The target is the bacterial hydroxyphenylacetyl-CoA thioesterase PaaI.

Target sequence: MNSPEELAQAVVKKMYDNDPFSQWLGIEVSGVAPHKATCTMEVRKEMLNGFGVTHGGIAYSLADSAFAFASNTVGQVSVSIDNSISYPAPVRPGDTLTASAELRSAANRVATYDVNVINQDNTVVALFRGTVYRTKKQHFPESN

Starting nanobody, numbered sequentially along the chain: EVQLVESGGGLVQAGGSLRLSCVASGITLDDRTQAWYRQPPGNERDWVATILRDNTQYADSVKGRFTVSRDNAKNTLYLQMNSLEPEDTATYYCWDGRHFIWGQGTLVTVSS

Predicted complex (target, then binder):
Amino acid sequence: MNSPEELAQAVVKKMYDNDPFSQWLGIEVSGVAPHKATCTMEVRKEMLNGFGVTHGGIAYSLADSAFAFASNTVGQVSVSIDNSISYPAPVRPGDTLTASAELRSAANRVATYDVNVINQDNTVVALFRGTVYRTKKQHFPESN
Amino acid sequence: EVQLVESGGGLVQAGGSLRLSCVASGITLDDRTQAWYRQPPGNERDWVATILRDNTQYADSVKGRFTVSRDNAKNTLYLQMNSLEPEDTATYYCWDGRHFIWGQGTLVTVSS
């Protein structure tokens, strides 16, 4: 890859193409940059919990995918070691959700990302923070 | 052979309007995700708007002023830009999420 932007795009494409879970949920990638990823999805009526509202796992899964993509954009295989989420507003069937993941803090082996999840009205419906461990493996090993 | 080509950029006075087009060739725009981004001079590429099927989302800085749409019959993505401000000056790019490709960009300059 000739630039950080090209590498980020290639990693996320490779990860997404091999991610049937995200695809099955209807998660789509709407943007990629170094340390950033944006994903979107539509909330379907099958995604309700036993109270007739959207299952909390739906916004979590969207945020988790955006987090995974953003944290791997530097080319190192990076794995989740911790995350947390809060739900300041409800999610309803028919909503379109957008998760925007960005780097918050990085050390040599550990990096923390924030993910903001908004609906079609730009209302924040989930706030997610995740931490990855950066392994020594590369997504695109070259001649090492 | 597969490409996205933006057009409709140019010089416009503050308060004016422009409509950008992004024509796809070698592929069909479908109900998957497309987006508009912009790169102000000397800055990084910033997100502007996304369309997924018929659902749209906008950056706060353009919400209420810009409208993204798609015409499947013309295989074209549009960005209608109203009430333009000098801060909107940038090269505008379209993105297709199915093929992970960018267009080549169209320059919009908003003068005061």

All structures and binding effects here come from computer prediction, not laboratory testing.

Problem 1. With serine in place of Asp31, does the binder's predicted binding retain, exceed or fall short of that of the starting design, our first reference?

Solution. It roughly retains it. Neither side chain makes steady target contact from this CDR1 position, which may be why losing the charge matters little. The reference stands.

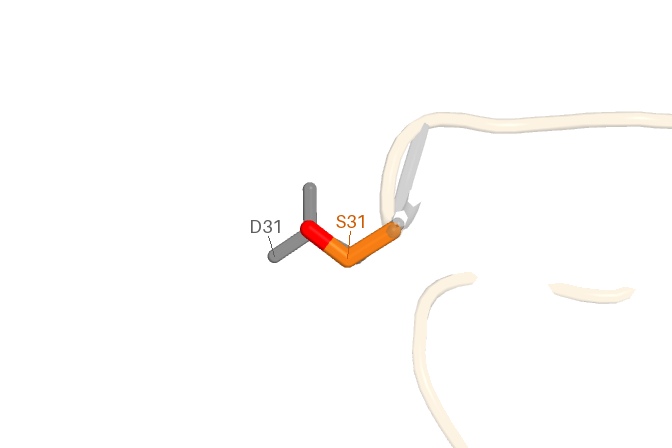
Serine in place of binder Asp31, with no target residue near enough to draw; close-ups show old side chains gray, new ones orange and target residues blue. The close-ups each come from a single predicted structure, whose polar contacts are dashed; only those that persist from model to model count as bonds in the text.

Problem 2. Would tryptophan in place of Phe100 be a step backward for this binder?

Solution. Yes, predicted binding worsens greatly, and the swap is dropped. Phe100 in CDR3 lies against the target's helical Val12, Lys13 and Tyr16 and strand residue Val29. With tryptophan, no reliable binding arrangement emerges. This largely nonpolar patch seems to fit a phenyl ring more closely than a larger indole.

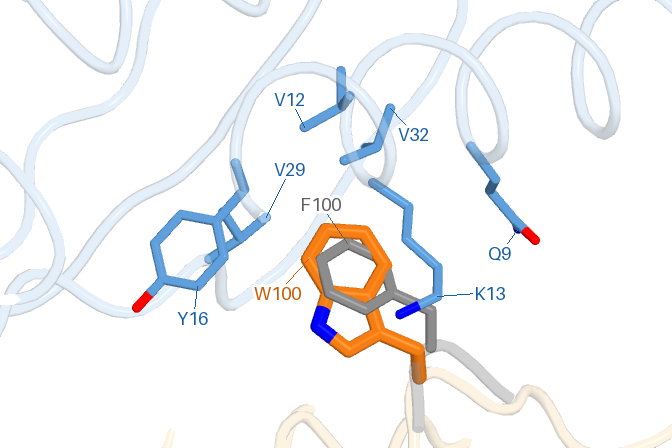
Tryptophan in place of binder Phe100, near target Val12, Lys13, Tyr16 and Val29.

Problem 3. Could you say whether valine in place of Leu52 is favorable for binding?

Solution. It is predicted to be unfavorable, so leucine stays. Leu52 in CDR2 rests on target Met41, whereas the valine variant cannot be placed with confidence. Valine is also hydrophobic, but it is shorter and branches nearer the backbone, so it may not reach as well.

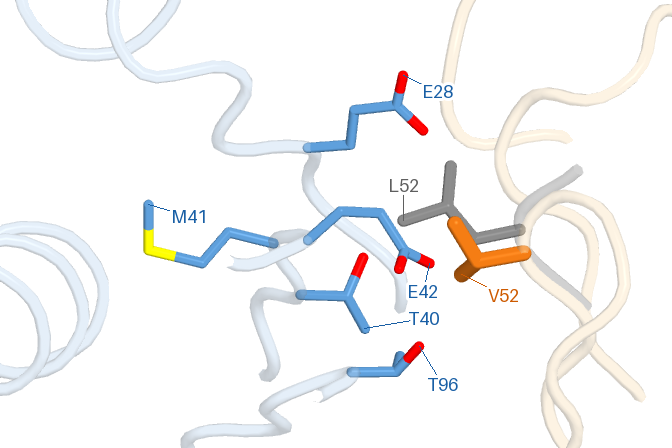
Valine in place of binder Leu52, near target Glu28, Thr40, Met41 and Glu42.

Problem 4. Can a variant with histidine in place of Arg53 and threonine in place of Ile101 out-bind the reference?

Solution. No, the prediction is about a tie, and neither swap is kept. In CDR2, Arg53's salt bridge to target Glu42 gives way to a hydrogen bond and packing from histidine. In CDR3, Thr101 grazes target Gln9, where isoleucine had no steady contact. Binder Thr33 also gains contact with target Thr40. Another polar partner for Glu42 appears acceptable, at least in this pairing.

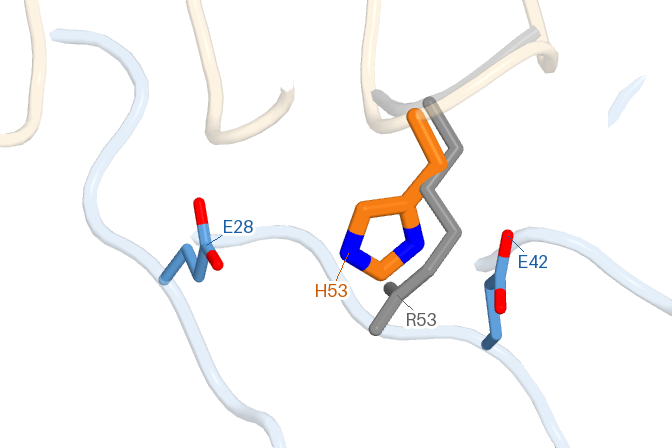
Histidine in place of binder Arg53, near target Glu28 and Glu42.

Problem 5. With asparagine in place of Gln57 and serine in place of Tyr58, does binding retain, exceed or fall short of the reference level?

Solution. It exceeds it in the prediction, and this variant becomes the reference. Both positions are in CDR2. The shorter Asn57 keeps the hydrogen bond to the backbone of target Asn119 and leans on Gln120, giving up glutamine's contacts with Ile118 and Asn122. Position 58 bonds to target Asn122 through its backbone, which serine preserves.

Elsewhere, binder Lys63 gains a hydrogen bond to the target's Gln120 backbone and Leu52 meets target Glu28, while Thr33 loses a hydrogen bond to Glu28. Smaller residues may settle better against the target loop, but neither swap can be credited alone.

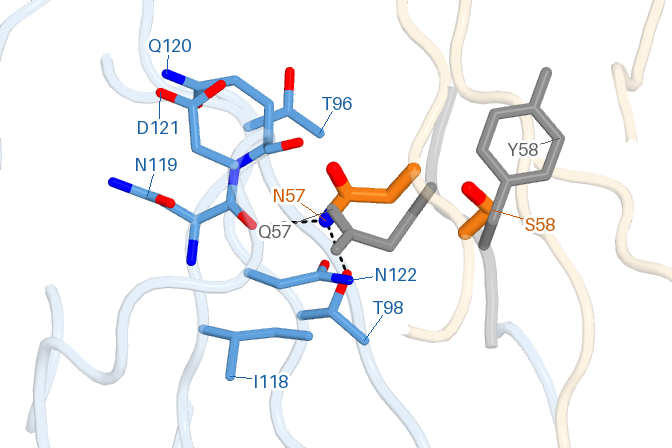
Asparagine and serine in place of binder Gln57 and Tyr58, near target Ile118, Asn119, Gln120 and Asn122.

Problem 6. Would tyrosine in place of Asn57, together with tryptophan in place of Phe100, be a step backward?

Solution. Yes, a long one in the prediction, and both are discarded. Asn57 held the target loop and Phe100 the helix, including a backbone hydrogen bond to Gln9, but the variant has no dependable pose. Tryptophan alone was very costly in round 2, so this says little about tyrosine.

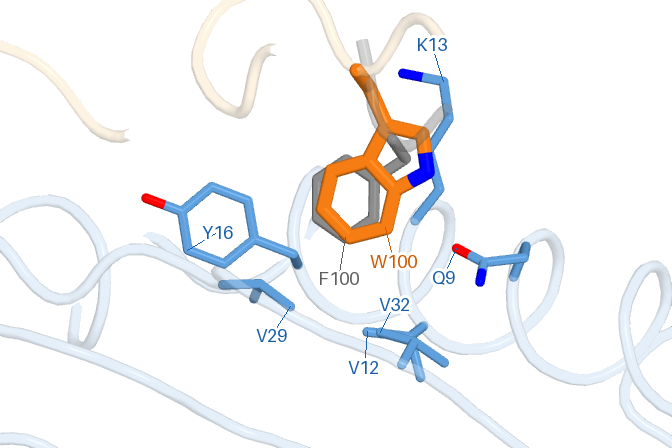
Tryptophan in place of binder Phe100, near target Gln9, Val12, Lys13 and Tyr16.

Problem 7. Is lysine in place of Gln34 a favorable change?

Solution. It is predicted to be about neutral and is not adopted. Neither residue at this CDR1 position steadily touches the target. Binder Thr33 regains its hydrogen bond to target Glu28 while Leu52 loses contact there, shifts that may offset each other.

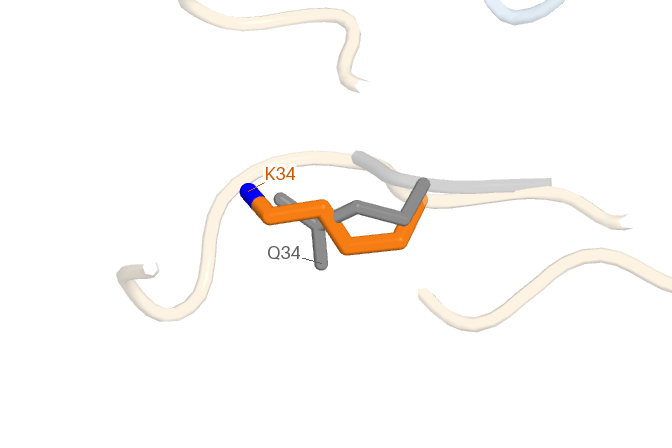
Lysine in place of binder Gln34, with no target residue near enough to draw.

Problem 8. Can a variant with leucine in place of Arg53 out-bind the reference?

Solution. No, it is predicted to fall far short, so arginine stays. Arg53 lies along target Glu42 and pairs with its charge; with leucine, the complex becomes uncertain. Leucine cannot hydrogen-bond through its side chain as histidine did in round 4, which suggests that Glu42 needs a polar partner.

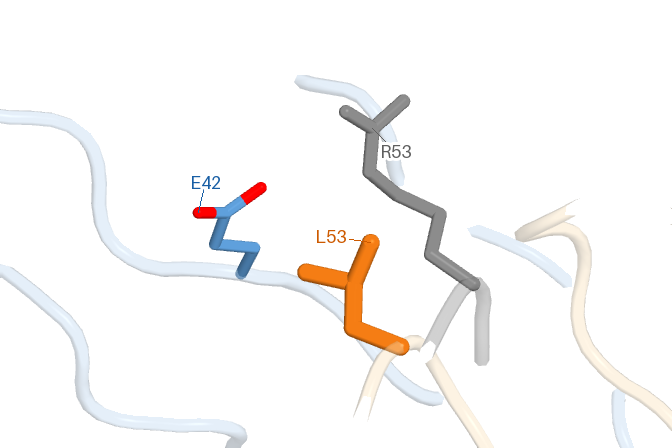
Leucine in place of binder Arg53, near target Glu42.

Problem 9. With phenylalanine in place of Leu29 and lysine in place of Arg98, does binding retain, exceed or fall short of the reference level?

Solution. It is predicted to exceed it, and both swaps enter the reference. Neither position, in CDR1 and CDR3 respectively, makes steady target contact before or after, and binder Thr33 loses its backbone hydrogen bond to target Glu28. The contacts do not explain this gain.

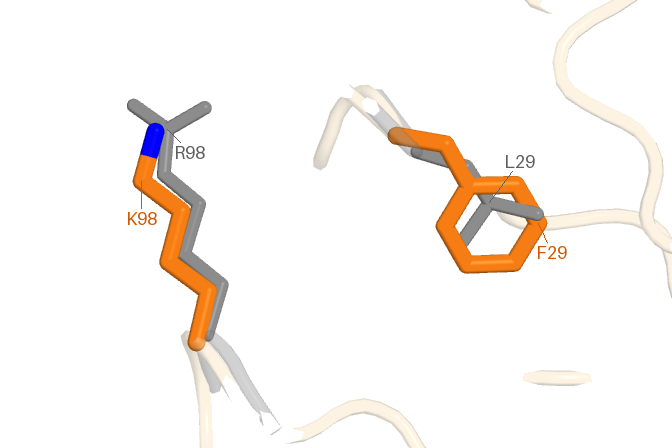
Phenylalanine and lysine in place of binder Leu29 and Arg98, with no target residue near enough to draw.

Problem 10. Would valine in place of Thr33 be a step backward?

Solution. No, the prediction is a step forward, and valine joins the reference. Thr33 in CDR1 sits against target Glu28, Ser30 and Thr40. Valine keeps the first two contacts, and binder Asn57 gains a hydrogen bond to target Asn122. Threonine was no longer hydrogen-bonding to the target, so replacing its hydroxyl with a methyl plausibly preserves the shape while avoiding burial of an unpaired polar group.

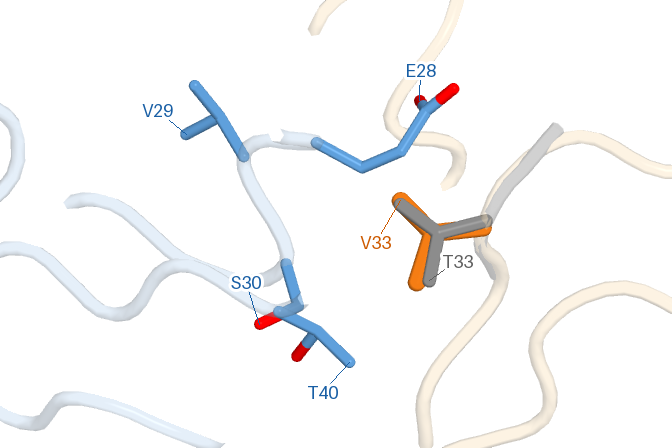
Valine in place of binder Thr33, near target Glu28, Ser30 and Thr40.

Problem 11. Could you say whether leucine in place of Arg32, with alanine in place of Val33, is favorable?

Solution. The pair is predicted to be highly unfavorable and is set aside. Arg32 in CDR1 forms a salt bridge with target Glu28, while Val33 covers Glu28 and Ser30. The variant finds no convincing placement. Lost charge, lost bulk or both could be responsible.

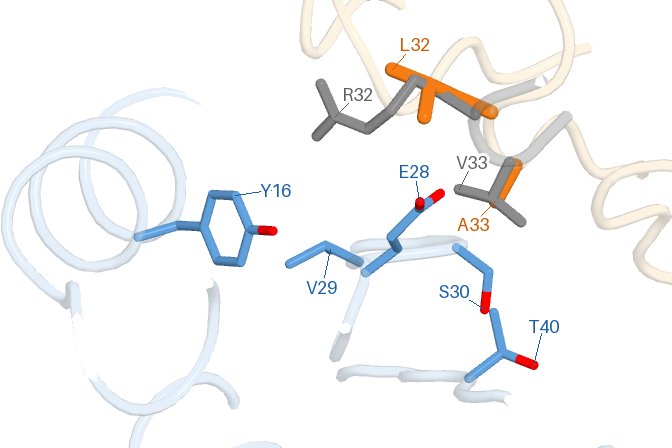
Leucine and alanine in place of binder Arg32 and Val33, near target Glu28, Val29 and Ser30.

Problem 12. Can a variant with asparagine in place of Arg32 and methionine in place of Phe100 out-bind the reference?

Solution. No, its predicted binding is far weaker, and the reference holds. The pose is too uncertain to assign contacts. Asparagine lacks arginine's charge and reach toward target Glu28. Flexible methionine lacks the flat ring that lay against the helix and target Val29 and Val32. Their effects cannot be separated.

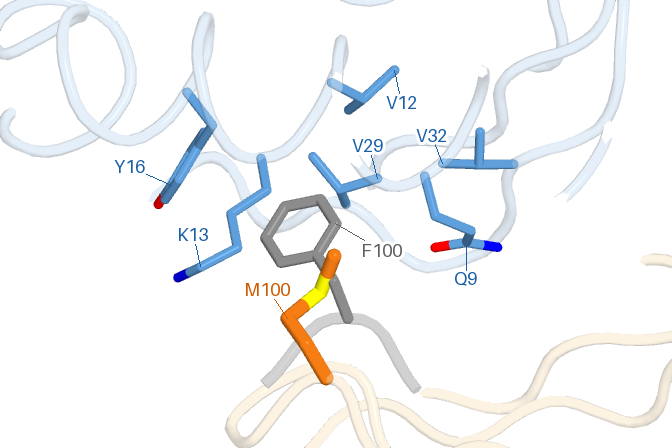
Methionine in place of binder Phe100, near target Val12, Tyr16, Val29 and Val32.

Problem 13. With arginine in place of Phe100, does binding retain, exceed or fall short of the reference level?

Solution. It falls far short in the prediction, so phenylalanine remains. The ring's snug packing gives way to an unresolved complex. A positive charge probably suits neither the target's valines nor nearby Lys13.

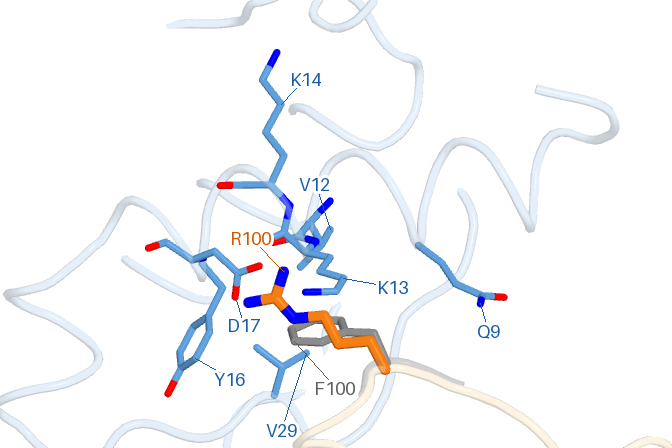
Arginine in place of binder Phe100, overlaid on the reference pose near target Val12, Lys13, Tyr16 and Val29.

Problem 14. Would lysine in place of Arg32, with glutamine in place of Asn57, be a step backward?

Solution. Yes, predicted binding drops sharply, and neither is kept. Arg32 engaged target Glu28, and Asn57 engaged Asn119, Gln120 and Asn122; the variant has no trustworthy pose. Glutamine was compatible with the starting interface, which casts suspicion on lysine, charged but lacking arginine's broad hydrogen-bonding tip. The round does not isolate it, however.

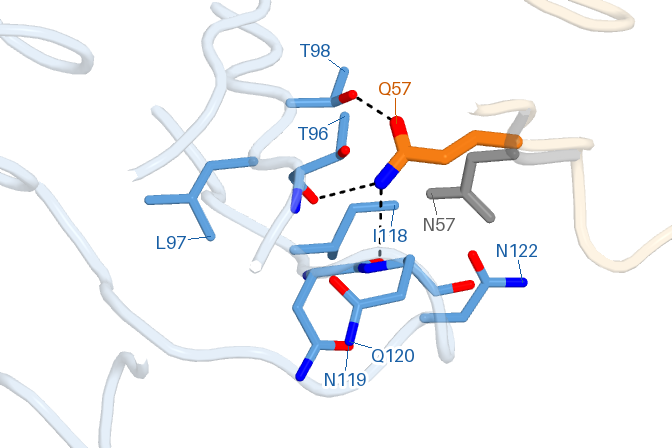
Glutamine in place of binder Asn57, near target Asn119, Gln120 and Asn122.

Problem 15. Is tyrosine in place of Val33, with valine in place of Arg53, a favorable change?

Solution. No, it is predicted to be very unfavorable, and the reference is unchanged. No reliable complex emerges. Valine leaves target Glu42 without its polar partner, as leucine did in round 8, and tyrosine may crowd target Glu28 and Ser30. Either could suffice.

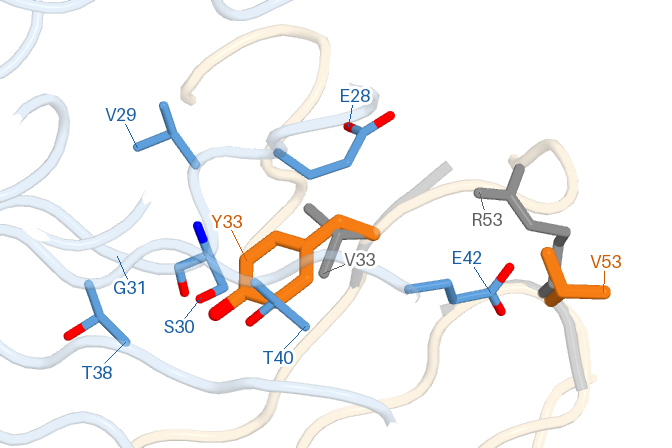
Tyrosine and valine in place of binder Val33 and Arg53, overlaid on the reference pose near target Glu28, Ser30 and Glu42.

Problem 16. Can a variant with phenylalanine in place of Leu52 and asparagine in place of Phe100 out-bind the reference?

Solution. No, it trails far behind in the prediction and is dropped, with its placement in doubt. Leu52 now nestles among target Glu28, Thr40, Met41 and Glu42, where a ring might not fit. Small, polar asparagine is unlikely to cover Phe100's nonpolar patch, and that alone could explain the loss.

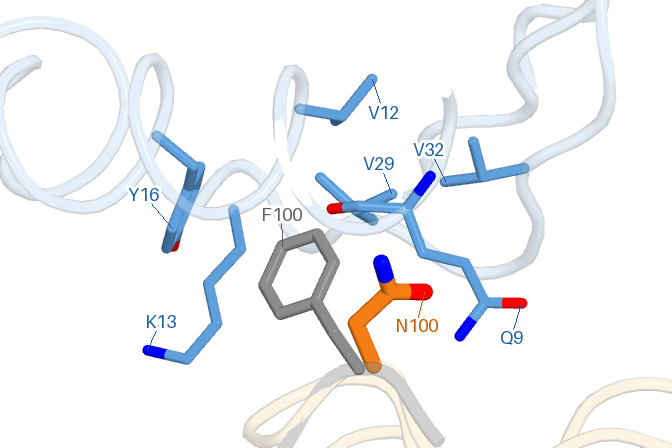
Asparagine in place of binder Phe100, overlaid on the reference pose near target Val12, Tyr16 and Val29.

Problem 17. With tryptophan in place of His99, does binding retain, exceed or fall short of the reference level?

Solution. It is predicted to fall short, so histidine stays. Both CDR3 residues only brush target Lys13. Binder Val33 gains contact with target Thr40, while framework Tyr37 loses its packing against target Ser30. These small shifts do not clearly explain the decline.

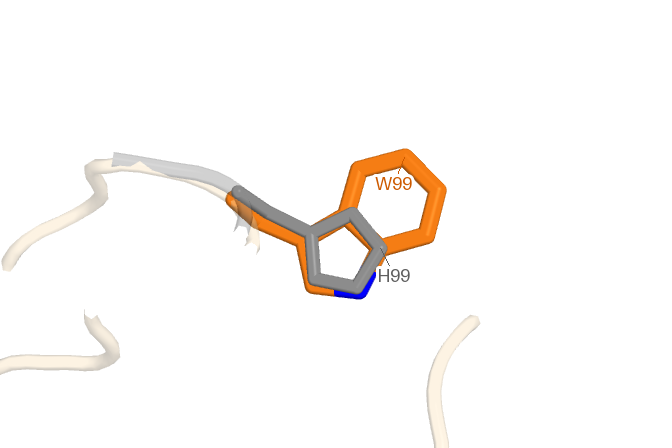
Tryptophan in place of binder His99, with no target residue near enough to draw.

The best design is the reference from round 10, carrying Phe29, Val33, Asn57, Ser58 and Lys98. It is predicted to bind far better than the start, with a confidently modelled interface.

Final sequence: EVQLVESGGGLVQAGGSLRLSCVASGITFDDRVQAWYRQPPGNERDWVATILRDNTNSADSVKGRFTVSRDNAKNTLYLQMNSLEPEDTATYYCWDGKHFIWGQGTLVTVSS

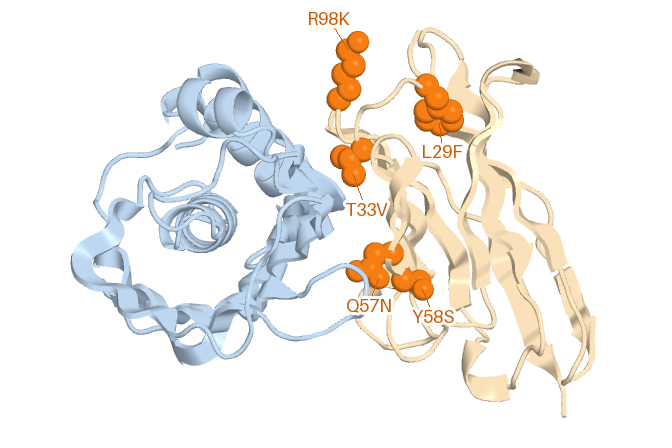
The final complex, with the target pale blue, the binder pale orange and side chains that differ from the start as orange spheres.

Against this target, the predictions favor phenylalanine at binder position 100, filling the patch between the helix and strand. They favor partners for two target glutamates: arginine at 32 for Glu28, though its replacements appear only in paired swaps, and arginine or possibly histidine at 53 for Glu42. Modest hydrophobic side chains, Val33 and Leu52, suit the strand surface, while the small polar pair Asn57 and Ser58 suits the loop from Asn119 to Asn122.

Binder residues never varied complete the modelled interface. Tyr37 and Trp95 pack around target Ser30, Trp102 bonds to Gln9, Asn55 to Glu42, and Asp60 and Lys63 to the loop, while Glu44 pairs with target Lys36. The predictions argue against enlarging or charging binder position 100, making 53 nonpolar, shortening Leu52 or putting tryptophan at 99.